# Nanobody changes against Aec69, step by step

The target is Aec69, a protein from Gammaproteobacteria.

Target sequence (Aec69): MIHLFKTCIITGVILGLTWSAPLRAQDQRYIGIRNTDTIWLPGNICAYQFRLDNGGNGEGFGPLTITLQLKDKYGQTLVTRKMETEAFGDSNATRTTDAFLETECVENVATTEIIKATEESNGHRVSLPLSVFDPQDYHPLLITVSGKNVN

Starting nanobody, with residues numbered straight along the chain: QVQLVESGGGSVQAGGSLRLSCAASGQTLSNMYFGWFRQAPGKEREGVAALNTASGRTYYADSVKGRFTVSLDNAKNTVYLQMNSLKPEDTALYYCAAFESGGTGSDVKSPPLYWGQGTQVTVSA

Structure prediction before any mutation:
Amino acid sequence: MIHLFKTCIITGVILGLTWSAPLRAQDQRYIGIRNTDTIWLPGNICAYQFRLDNGGNGEGFGPLTITLQLKDKYGQTLVTRKMETEAFGDSNATRTTDAFLETECVENVATTEIIKATEESNGHRVSLPLSVFDPQDYHPLLITVSGKNVN
Amino acid sequence: QVQLVESGGGSVQAGGSLRLSCAASGQTLSNMYFGWFRQAPGKEREGVAALNTASGRTYYADSVKGRFTVSLDNAKNTVYLQMNSLKPEDTALYYCAAFESGGTGSDVKSPPLYWGQGTQVTVSA
Repeated sequence: MIHLFKTCIITGVILGLTWSAPLRAQDQRYIGIRNTDTIWLPGNICAYQFRLDNGGNGEGFGPLTITLQLKDKYGQTLVTRKMETEAFGDSNATRTTDAFLETECVENVATTEIIKATEESNGHRVSLPLSVFDPQDYHPLLITVSGKNVN
Repeated sequence: QVQLVESGGGSVQAGGSLRLSCAASGQTLSNMYFGWFRQAPGKEREGVAALNTASGRTYYADSVKGRFTVSLDNAKNTVYLQMNSLKPEDTALYYCAAFESGGTGSDVKSPPLYWGQGTQVTVSA
């Protein structure tokens, strides 16, 4: 019993056996992200629409810049682009935001990978840990996060 | 539900101008990509111009860039296509179309959700 308490304190509450750390602790910000549409525009432009949802601890996000890679089914990078968002998540009315990744259409897009993110905070651009992203729906486009999908 | 009605088609000589109109009814055009498409006999339908009604950004096929201008009149709920320096190869049936943006349940590369019936443009040499 006493050794289990020491182990639980070091590793957190029974996390090594049935659970890792408690997911979505109240001190963590969290962004659900899903692809909601892909629109083909004149001039061979593809607009990939994403919905971002503040599902975390209630702390909002400043404007984001998210670097995405579009990839084929073999994981080969087809294009790298930045997507910008407005600030969101400070209230229920602003809990979600939509953002568009617009790029020249390329064939064989199967997935998109988040490889970098920054947030504007107090007039400064700061790194946003990729661990805040939780891809919630990969239809029509699978979303992955760099470092989570490495075997 | 959005209903789209095109007007302004007709016959002109090469080098002439036409303005197409697409009146929308049933709801406002906010948060939509709005497009103009055309189809000539024996050819595939192609995108001509589009507008994002939220951002105001516009997109053009290379074949019309610099000659055609898409615009929106929010007060009239109407999208326009100004066509200048018309060429015989611009002869086609022109359609307006609308995409719903931000919709839940849209899950593939979406075709336009709403189409007009089309208006004919004929450009003679």

The structures and the binding changes below are all computed by a structure prediction model; none is measured in the lab.

## Step 1: Y59R and D107T

Q: Up, down, or flat: predicted binding after Y59R and D107T together?

A: Down, by prediction, so neither change is kept. Y59R, in the binder's CDR2, replaces an aromatic ring with a long, positively charged chain. D107T, in CDR3, removes a negative charge. The model finds no reliable placement for the binder on the target either before or after, so there are no contacts to explain the predicted drop.

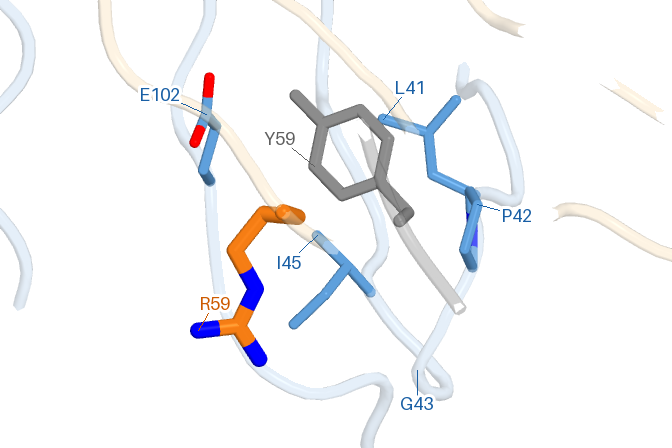
Close-up of Y59R near target residues Leu41, Pro42, Ile45 and Glu102, with the old side chain in gray, the new one in orange and the target in blue. Throughout, dashed lines are the polar contacts of just the one model drawn; the text follows the consensus of the predictions, so the two can differ.

## Step 2: N31I and K109E

Q: Is the variant with N31I and K109E worth synthesizing if the goal is tighter predicted binding?

A: Yes, likely worth it: predicted binding improves by a large margin, and both changes carry forward. N31I, in CDR1, swaps a polar side chain for a greasy one. K109E, in CDR3, turns a positive charge negative. The binder now has a placement the model trusts, yet neither Ile31 nor Glu109 holds a lasting contact with the target in it. The contacts therefore leave the predicted gain unexplained, and the effects of the two changes can't be told apart.

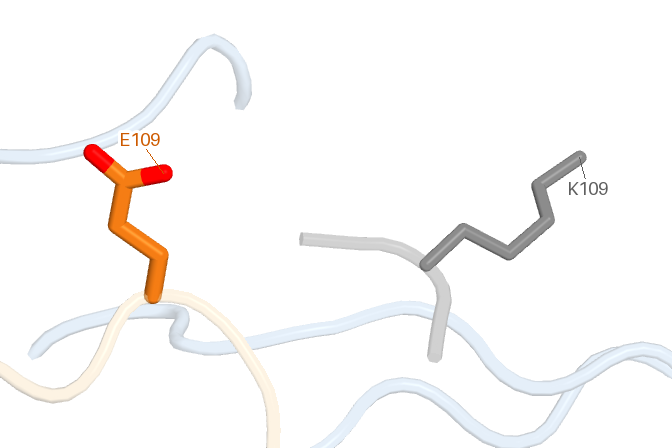
Close-up of K109E, with no target residue close enough to be drawn.

## Step 3: G102P

Q: True or false: compared with the best design so far, G102P changes predicted binding to the target very little.

A: False; binding is predicted to improve, and Pro102 carries forward. In the old pose, the backbone of Gly102 in CDR3 hydrogen-bonds to the target's Asp98. In the new one, the Pro102 ring rests against Asp98 instead, and the whole pose shifts. Elsewhere in CDR3, Gly105 and the target's Thr96 now bond backbone to backbone, the backbone of Val108 bonds to Arg51, and Glu109 forms a salt bridge with Arg34. The new pairing of opposite charges probably helps, though it arrives along with the other contacts.

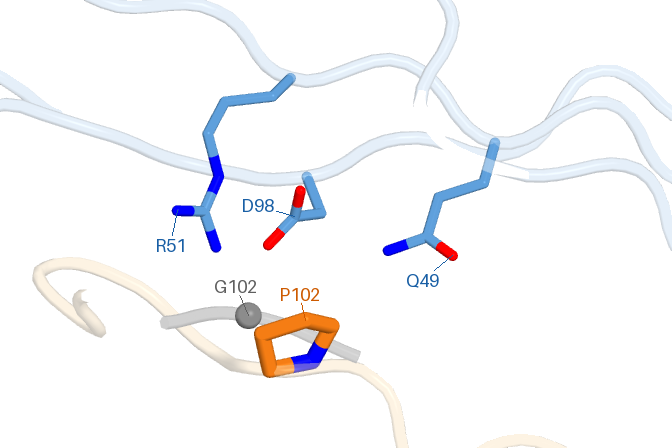
Close-up of G102P with target residues Gln49, Arg51 and Asp98.

## Step 4: M32V, T104P and P111A

Q: Up, down, or flat: predicted binding after M32V, T104P and P111A?

A: Up, according to the model, and all three changes carry forward. In CDR1, Val32 lies against the target's Phe100 just as Met32 does. In CDR3, Thr104 gives up its packing on Thr94 and its hydrogen bond to Thr97, and Pro104 only grazes Ala93, Thr94 and Thr96. Residue 111 goes from no lasting contact to backbone hydrogen bonds with Asp37 and Gln49. The backbone of Glu109 also gains a bond to Thr36, while Ser101 leaves Phe100 and the backbone pairing of Gly105 with Thr96 is lost. The new bonds at 109 and 111 may outweigh the losses, but no single change can be given the credit.

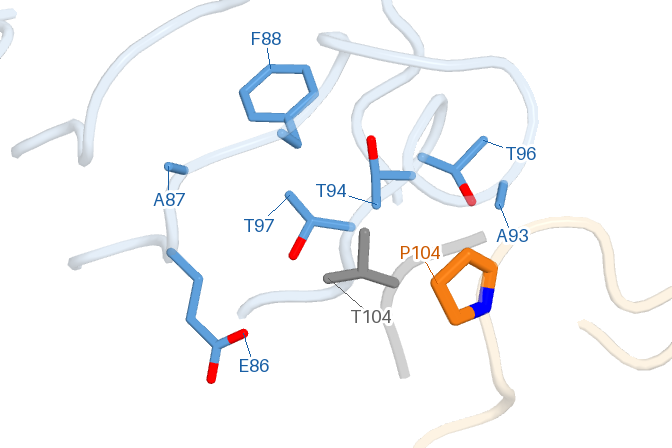
Close-up of T104P with target residues Ala93, Thr94, Thr96 and Thr97 among those drawn.

## Step 5: S110A and L113D

Q: Is the variant with S110A and L113D worth synthesizing if the goal is tighter predicted binding?

A: No, it is predicted to bind much worse, and the best design so far stays as it is. Ser110, in CDR3, sits against the target's Asp37; Ala110 makes only light contact with Thr38, Ile39 and Trp40. Residue 113 has no lasting contact as leucine or as aspartate. The pose shifts, giving Ser101 hydrogen bonds to Gln49 and Arg51, and the backbone of Pro102 one to Arg51. In exchange, Tyr33 leaves Glu102, and the backbone bonds from Gly105 to Thr96 and from Ser106 to Arg51 disappear. The lost contacts may account for the predicted fall, but which change causes it remains open.

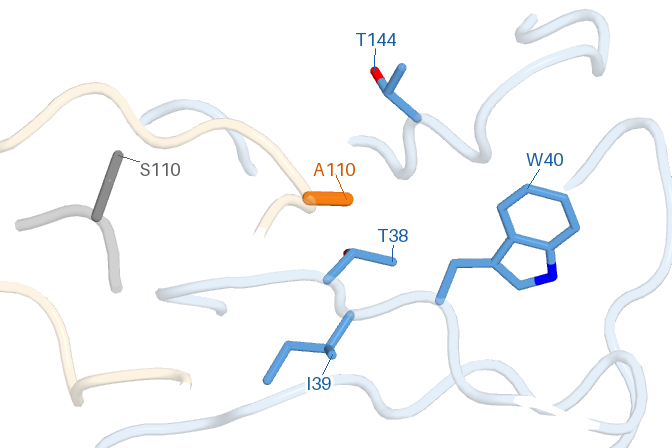
Close-up of S110A with target residues Thr38, Ile39, Trp40 and Thr144.

## Step 6: Y33R and A50W

Q: True or false: compared with the best design so far, Y33R and A50W together change predicted binding very little.

A: False; binding is predicted to deteriorate badly, and both changes are dropped. Before them, Tyr33 in CDR1 lies on the target's Ile39, Leu41, Ala47 and Phe100, and it both touches and hydrogen-bonds to Glu102. Ala50, in CDR2, rests on Pro42. Afterward the model has no trustworthy placement at all. A likely reason is that a charged arginine suits this mostly greasy patch poorly, though the much bulkier Trp50 could be equally to blame.

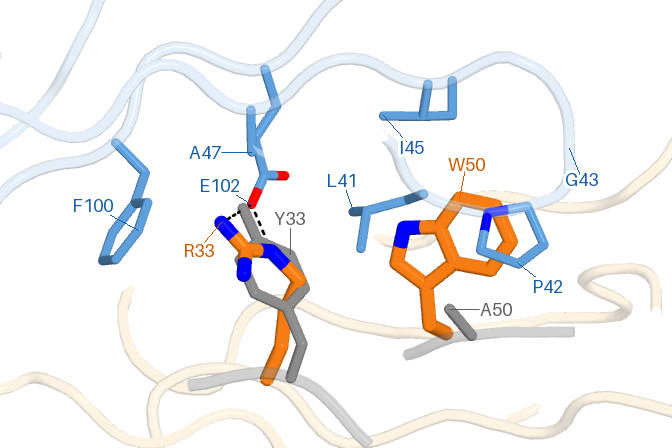
Close-up of Y33R and A50W with target residues Leu41, Pro42, Ala47, Phe100 and Glu102 among those drawn.

## Step 7: A50P and R57Y

Q: Up, down, or flat: predicted binding after A50P and R57Y?

A: Down, and by a wide margin in the model's estimate, so the best design so far is unchanged. Both residues are in CDR2. Ala50 rests on the target's Pro42, and Arg57 forms a salt bridge with Glu102. With Pro50 and Tyr57, no dependable pose remains. Tyrosine has no charge to pair with Glu102, which may contribute, but the effect of A50P can't be separated out.

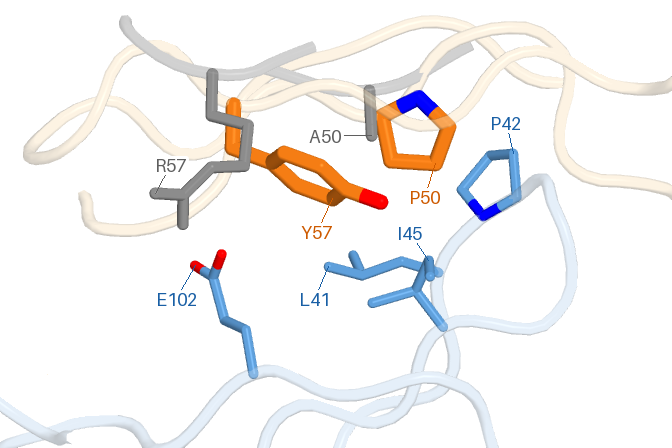
Close-up of R57Y and A50P with target residues Leu41, Pro42, Ile45 and Glu102.

## Step 8: Y33R, S101G and E109N

Q: Is the variant with Y33R, S101G and E109N worth synthesizing if the goal is tighter predicted binding?

A: No, it is predicted to bind far worse, and none of the three is kept. Tyr33 holds the same greasy patch and Glu102 as in step 6. Ser101, in CDR3, only brushes the target's Asp98 and Phe100. Glu109 does much more: it forms a salt bridge with Arg34, lies against Thr36, and hydrogen-bonds through its backbone to Thr36 and Gln49. The variant has no reliable pose. Arg33 brings charge to a greasy patch and Asn109 takes away the charge facing Arg34; either could plausibly do the damage.

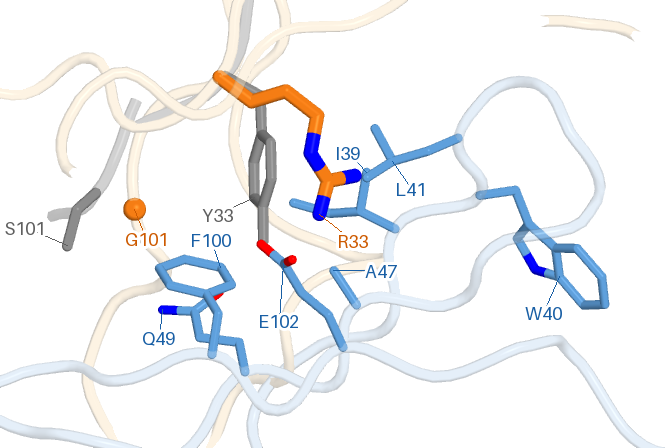
Close-up of Y33R and S101G with target residues Ile39, Leu41, Ala47, Phe100 and Glu102 among those drawn.

## Step 9: G103T and G105A

Q: True or false: compared with the best design so far, G103T and G105A change predicted binding very little.

A: False; binding is predicted to improve, and both CDR3 changes carry forward. Gly103 only skims the target's Arg51, whereas the backbone of Thr103 hydrogen-bonds to it. At 105, the backbone bond to Thr96 is present with either residue. Pro102 also gains packing on Gln49, while the backbone of Val108 loses its bond to Arg51. Both new residues are less flexible than glycine, which may help hold the loop in its binding shape, but their shares of the predicted gain are unknown.

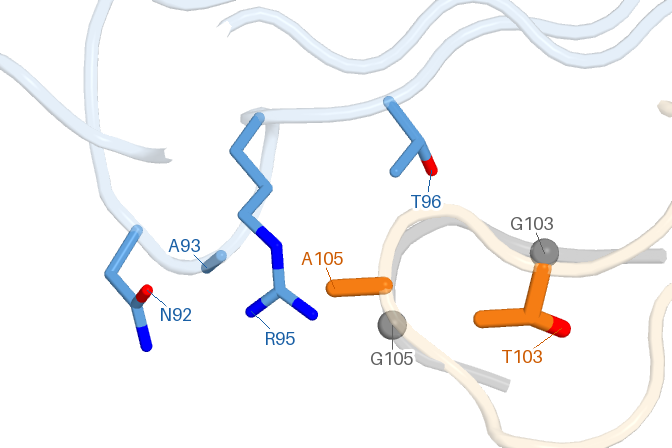
Close-up of G105A and G103T with target residues Asn92, Ala93, Arg95 and Thr96.

## Step 10: S55T, T103G and S106T

Q: Up, down, or flat: predicted binding after S55T, T103G and S106T?

A: Down, the model predicts, so the best design so far keeps Ser55, Thr103 and Ser106. Residue 55, in CDR2, has no lasting contact either way. In CDR3, Gly103 loses the backbone bond to the target's Arg51 and only skims Arg51 and Thr96, while residue 106 keeps its own backbone bond to Arg51. Tyr59 leaves Glu102, Pro102 leaves Gln49, and Ala111 leaves Phe100. These scattered losses fit the predicted drop without showing which change is behind it.

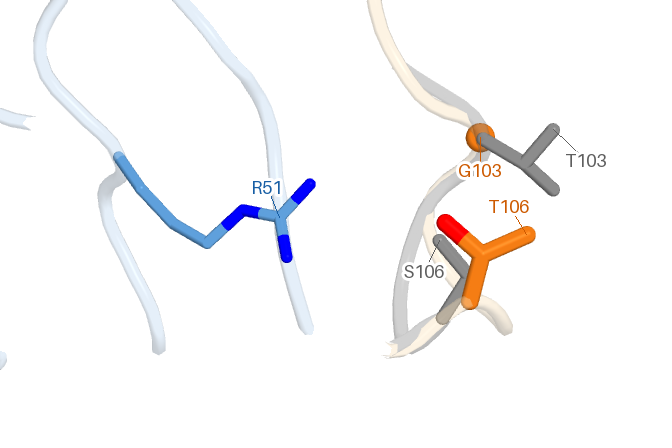
Close-up of T103G and S106T with target residue Arg51.

## Step 11: T103G and S106T

Q: Is the variant with T103G and S106T, without S55T, worth synthesizing if the goal is tighter predicted binding?

A: No, the model expects it to bind worse, and neither change is kept. This time the backbones of both Gly103 and Thr106 hydrogen-bond to the target's Arg51, as those of Thr103 and Ser106 do before. Pro104 even gains packing on Thr94. The contacts don't explain the predicted decline. The step does show that a predicted drop occurs without S55T.

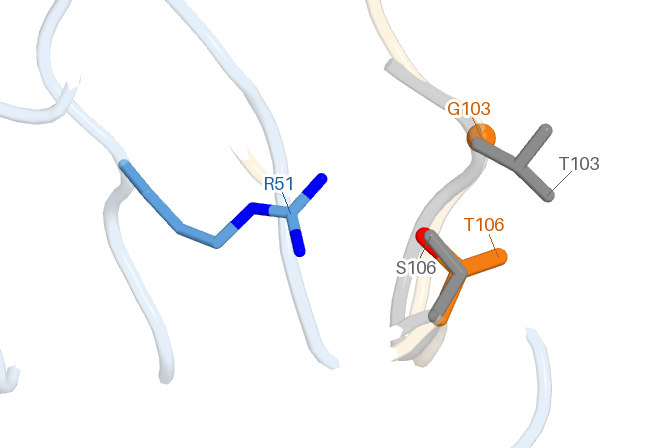
Close-up of T103G and S106T, tried as a pair, with target residue Arg51.

## Step 12: S106T

Q: True or false: compared with the best design so far, S106T alone changes predicted binding very little.

A: False; binding is predicted to deteriorate sharply, and Ser106 stays. Its backbone bond to the target's Arg51 gives way to a glancing touch from Thr106. Pro102 loses its packing on Gln49 and Asp98, and the backbone of Ala105 loses its bond to Thr96; a new hydrogen bond from Ser101 to Asp98 apparently doesn't make up for this. Threonine is larger than serine, and the extra bulk may disturb the loop when Thr103 is also present. Beside Gly103, in steps 10 and 11, Thr106 keeps the bond.

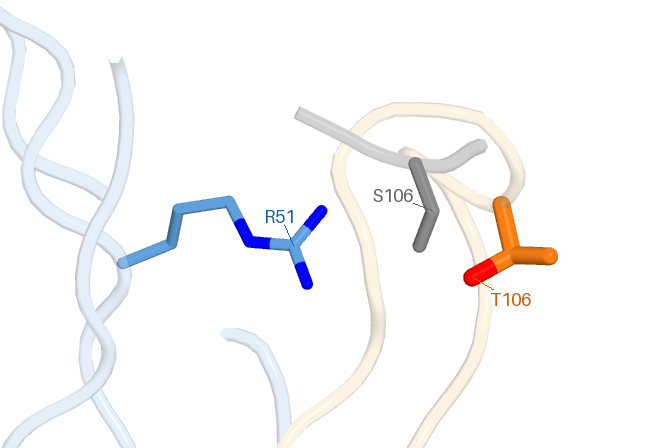
Close-up of S106T with target residue Arg51.

## Step 13: N52K and Y59E

Q: Up, down, or flat: predicted binding after N52K and Y59E?

A: Down, with a large predicted loss, so both CDR2 changes are dropped. Asn52 hydrogen-bonds to the target's Glu102. Tyr59 does too, while its ring lies on Leu41, Ile45 and Glu102. The variant has no reliable pose. Glu59 would bring a negative charge close to Glu102, and like charges repel, which is a plausible cause; the part played by Lys52 is unclear.

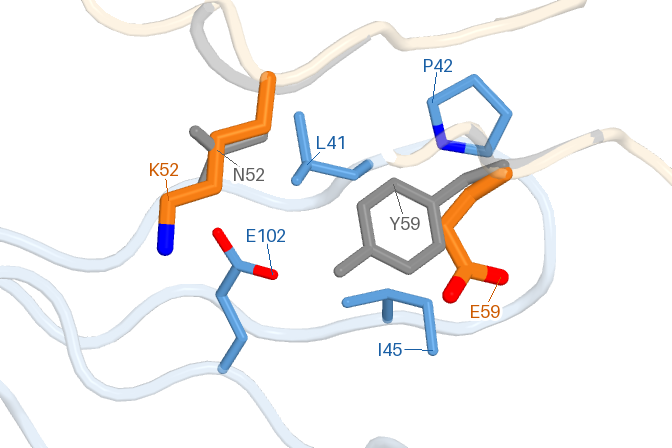
Close-up of Y59E and N52K with target residues Leu41, Pro42, Ile45 and Glu102.

## Step 14: D107N

Q: Is the D107N variant worth synthesizing if the goal is tighter predicted binding?

A: No, it is predicted to bind worse, and Asp107 stays. This CDR3 change removes a negative charge while keeping nearly the same size. Neither Asp107 nor Asn107 has a lasting contact with the target. The one contact that differs is Ala111's packing on Phe100, which is lost, and that hardly explains the result.

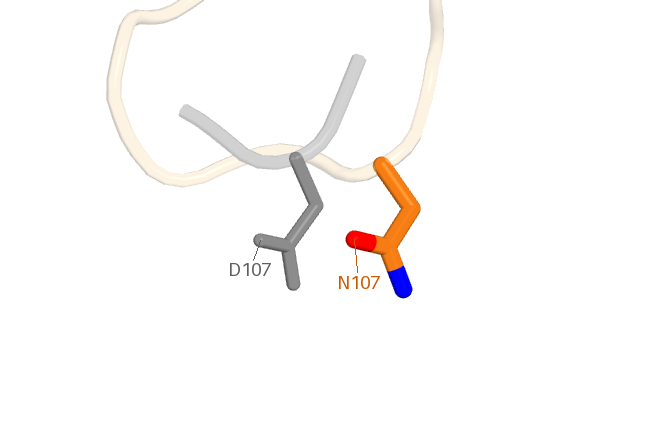
Close-up of D107N, with no target residue close enough to be drawn.

## Step 15: V32Y, A50M and E109D

Q: True or false: compared with the best design so far, V32Y, A50M and E109D together change predicted binding very little.

A: False; binding is predicted to deteriorate greatly, and all three changes are dropped. Tyr32 still lies on the target's Phe100, and Met50 reaches Leu41 as well as Pro42. Asp109 keeps the salt bridge with Arg34 but loses the backbone bonds to Thr36 and Gln49 and the packing on Thr36 and Arg51. Pro102 also leaves Gln49 and Asp98, and Ala111 leaves Phe100, while Tyr59 gains Pro42 and Ser101 bonds to Asp98. Aspartate has glutamate's charge on a shorter chain, so reach may matter at 109, though the other two changes could share the blame.

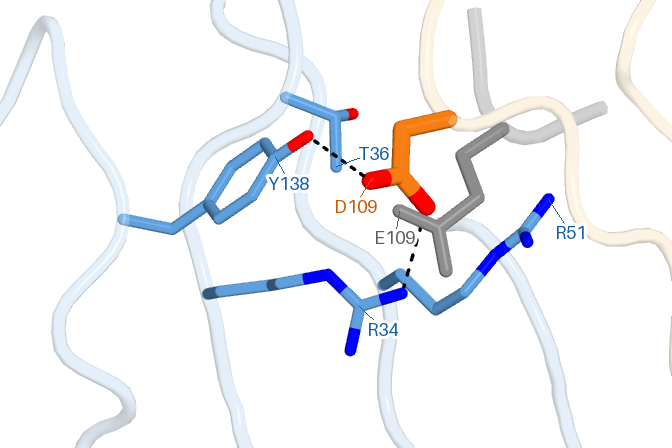
Close-up of E109D with target residues Arg34, Thr36, Arg51 and Tyr138.

## Step 16: S30R and Y33F

Q: Up, down, or flat: predicted binding after S30R and Y33F?

A: Up, in the model's view, and both CDR1 changes carry forward. Residue 30 has no lasting contact as serine or as arginine. Phe33 stays on the target's Leu41, Ala47, Phe100 and Glu102 but gives up tyrosine's hydrogen bond to Glu102. Phe37, in the framework, now reaches Pro42, and Phe99, in CDR3, reaches Leu41, while Tyr59 leaves Leu41. A purely greasy ring probably suits this patch well, but S30R may also contribute.

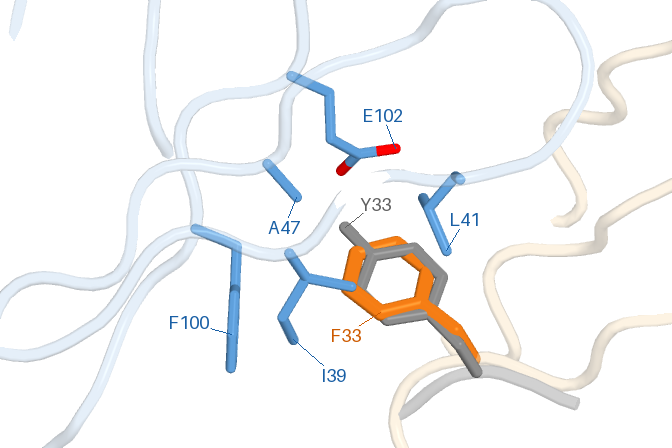
Close-up of Y33F with target residues Ile39, Leu41, Ala47, Phe100 and Glu102.

## Step 17: A50T, S101M and P104L

Q: Is the variant with A50T, S101M and P104L worth synthesizing if the goal is tighter predicted binding?

A: No, the model expects it to bind worse, and the best design so far is unchanged. Locally, the contacts look richer: Thr50 keeps the target's Leu41 and Pro42 and adds a hydrogen bond to the backbone of Pro42, Met101 lies on Asp98, and Leu104 lies on Thr96. Ser110 also bonds to Asp37. But Ala105 loses its packing on Arg95 and its backbone bond to Thr96, and Ser106 loses its backbone bond to Arg51. Methionine is much larger than serine and may disturb the loop, though the three changes can't be separated.

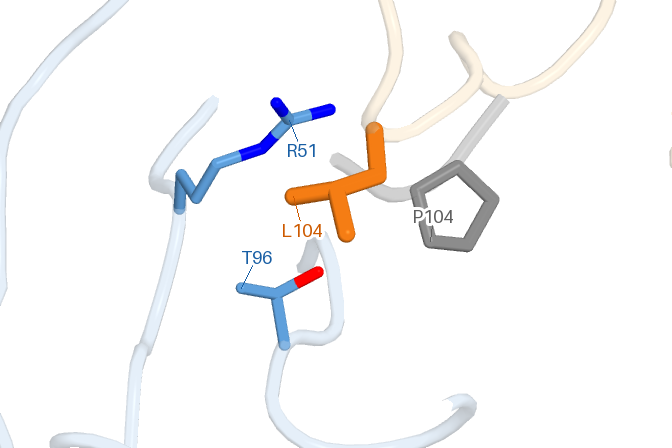
Close-up of P104L with target residues Arg51 and Thr96.

## Step 18: P102N and P104Y

Q: True or false: compared with the best design so far, P102N and P104Y together change predicted binding very little.

A: False; binding is predicted to deteriorate, and both prolines stay. Pro102 rests on the target's Gln49 and Asp98. Asn102 instead hydrogen-bonds through its side chain to the backbone of Thr36, and through its own backbone to Gln49 and Arg51. Residue 104 makes only light contact either way. The pose shifts, and the contacts of Ala105 with Arg95 and Thr96 and of Ser106 with Arg51 are lost again, as in step 17. The new polar bonds apparently don't compensate.

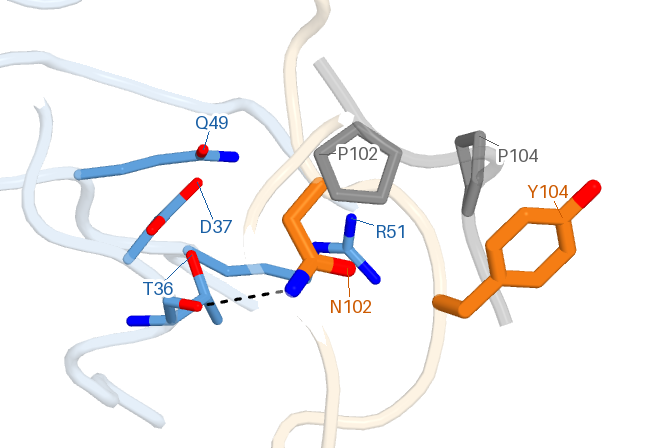
Close-up of P102N and P104Y with target residues Thr36, Asp37, Gln49 and Arg51.

## The best design overall

The design from step 16 remains the best, and its predicted binding is far better than the start's. It carries S30R, N31I, M32V, Y33F, G102P, G103T, T104P, G105A, K109E and P111A.

Final sequence: QVQLVESGGGSVQAGGSLRLSCAASGQTLRIVFFGWFRQAPGKEREGVAALNTASGRTYYADSVKGRFTVSLDNAKNTVYLQMNSLKPEDTALYYCAAFESPTPASDVESAPLYWGQGTQVTVSA

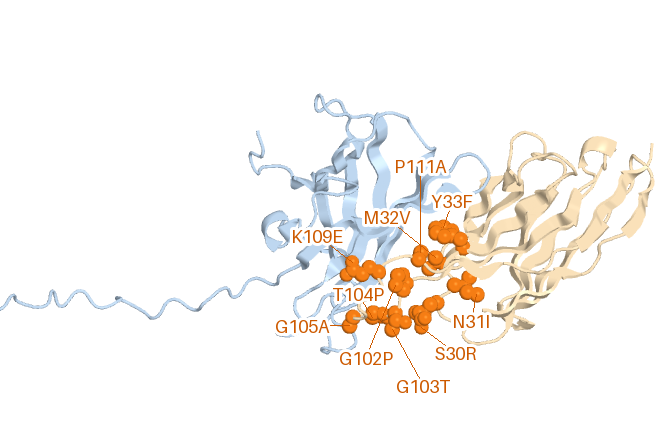
The whole final complex, with the target in pale blue, the binder in pale orange and the side chains that differ from the start as orange spheres.

## What this target wants from a binder

The predictions favor an aromatic residue at 33, lying on the target's Leu41, Ala47 and Phe100. Arginine there coincides with a lost pose twice, though always alongside other changes. Tyr59 and Asn52 both serve Glu102, and the predictions favor keeping them; a negative charge at 59 looks especially risky. Ala50 sits on Leu41 and Pro42, and every replacement tried, always in company, comes with a predicted loss.

In CDR3, Glu109 offers both charge and reach to Arg34 and Arg51, and the variants with asparagine or aspartate there are predicted to fare far worse, again in combination. Pro102 has the clearest support, since G102P alone brings a predicted gain. Residues 103, 105 and 106 work largely through their backbones, so side chains that leave the loop undisturbed are favored. The predictions favor keeping Ser106, since S106T alone is predicted to be costly. Asp107 is also best left alone by the same measure, although its contacts don't say why.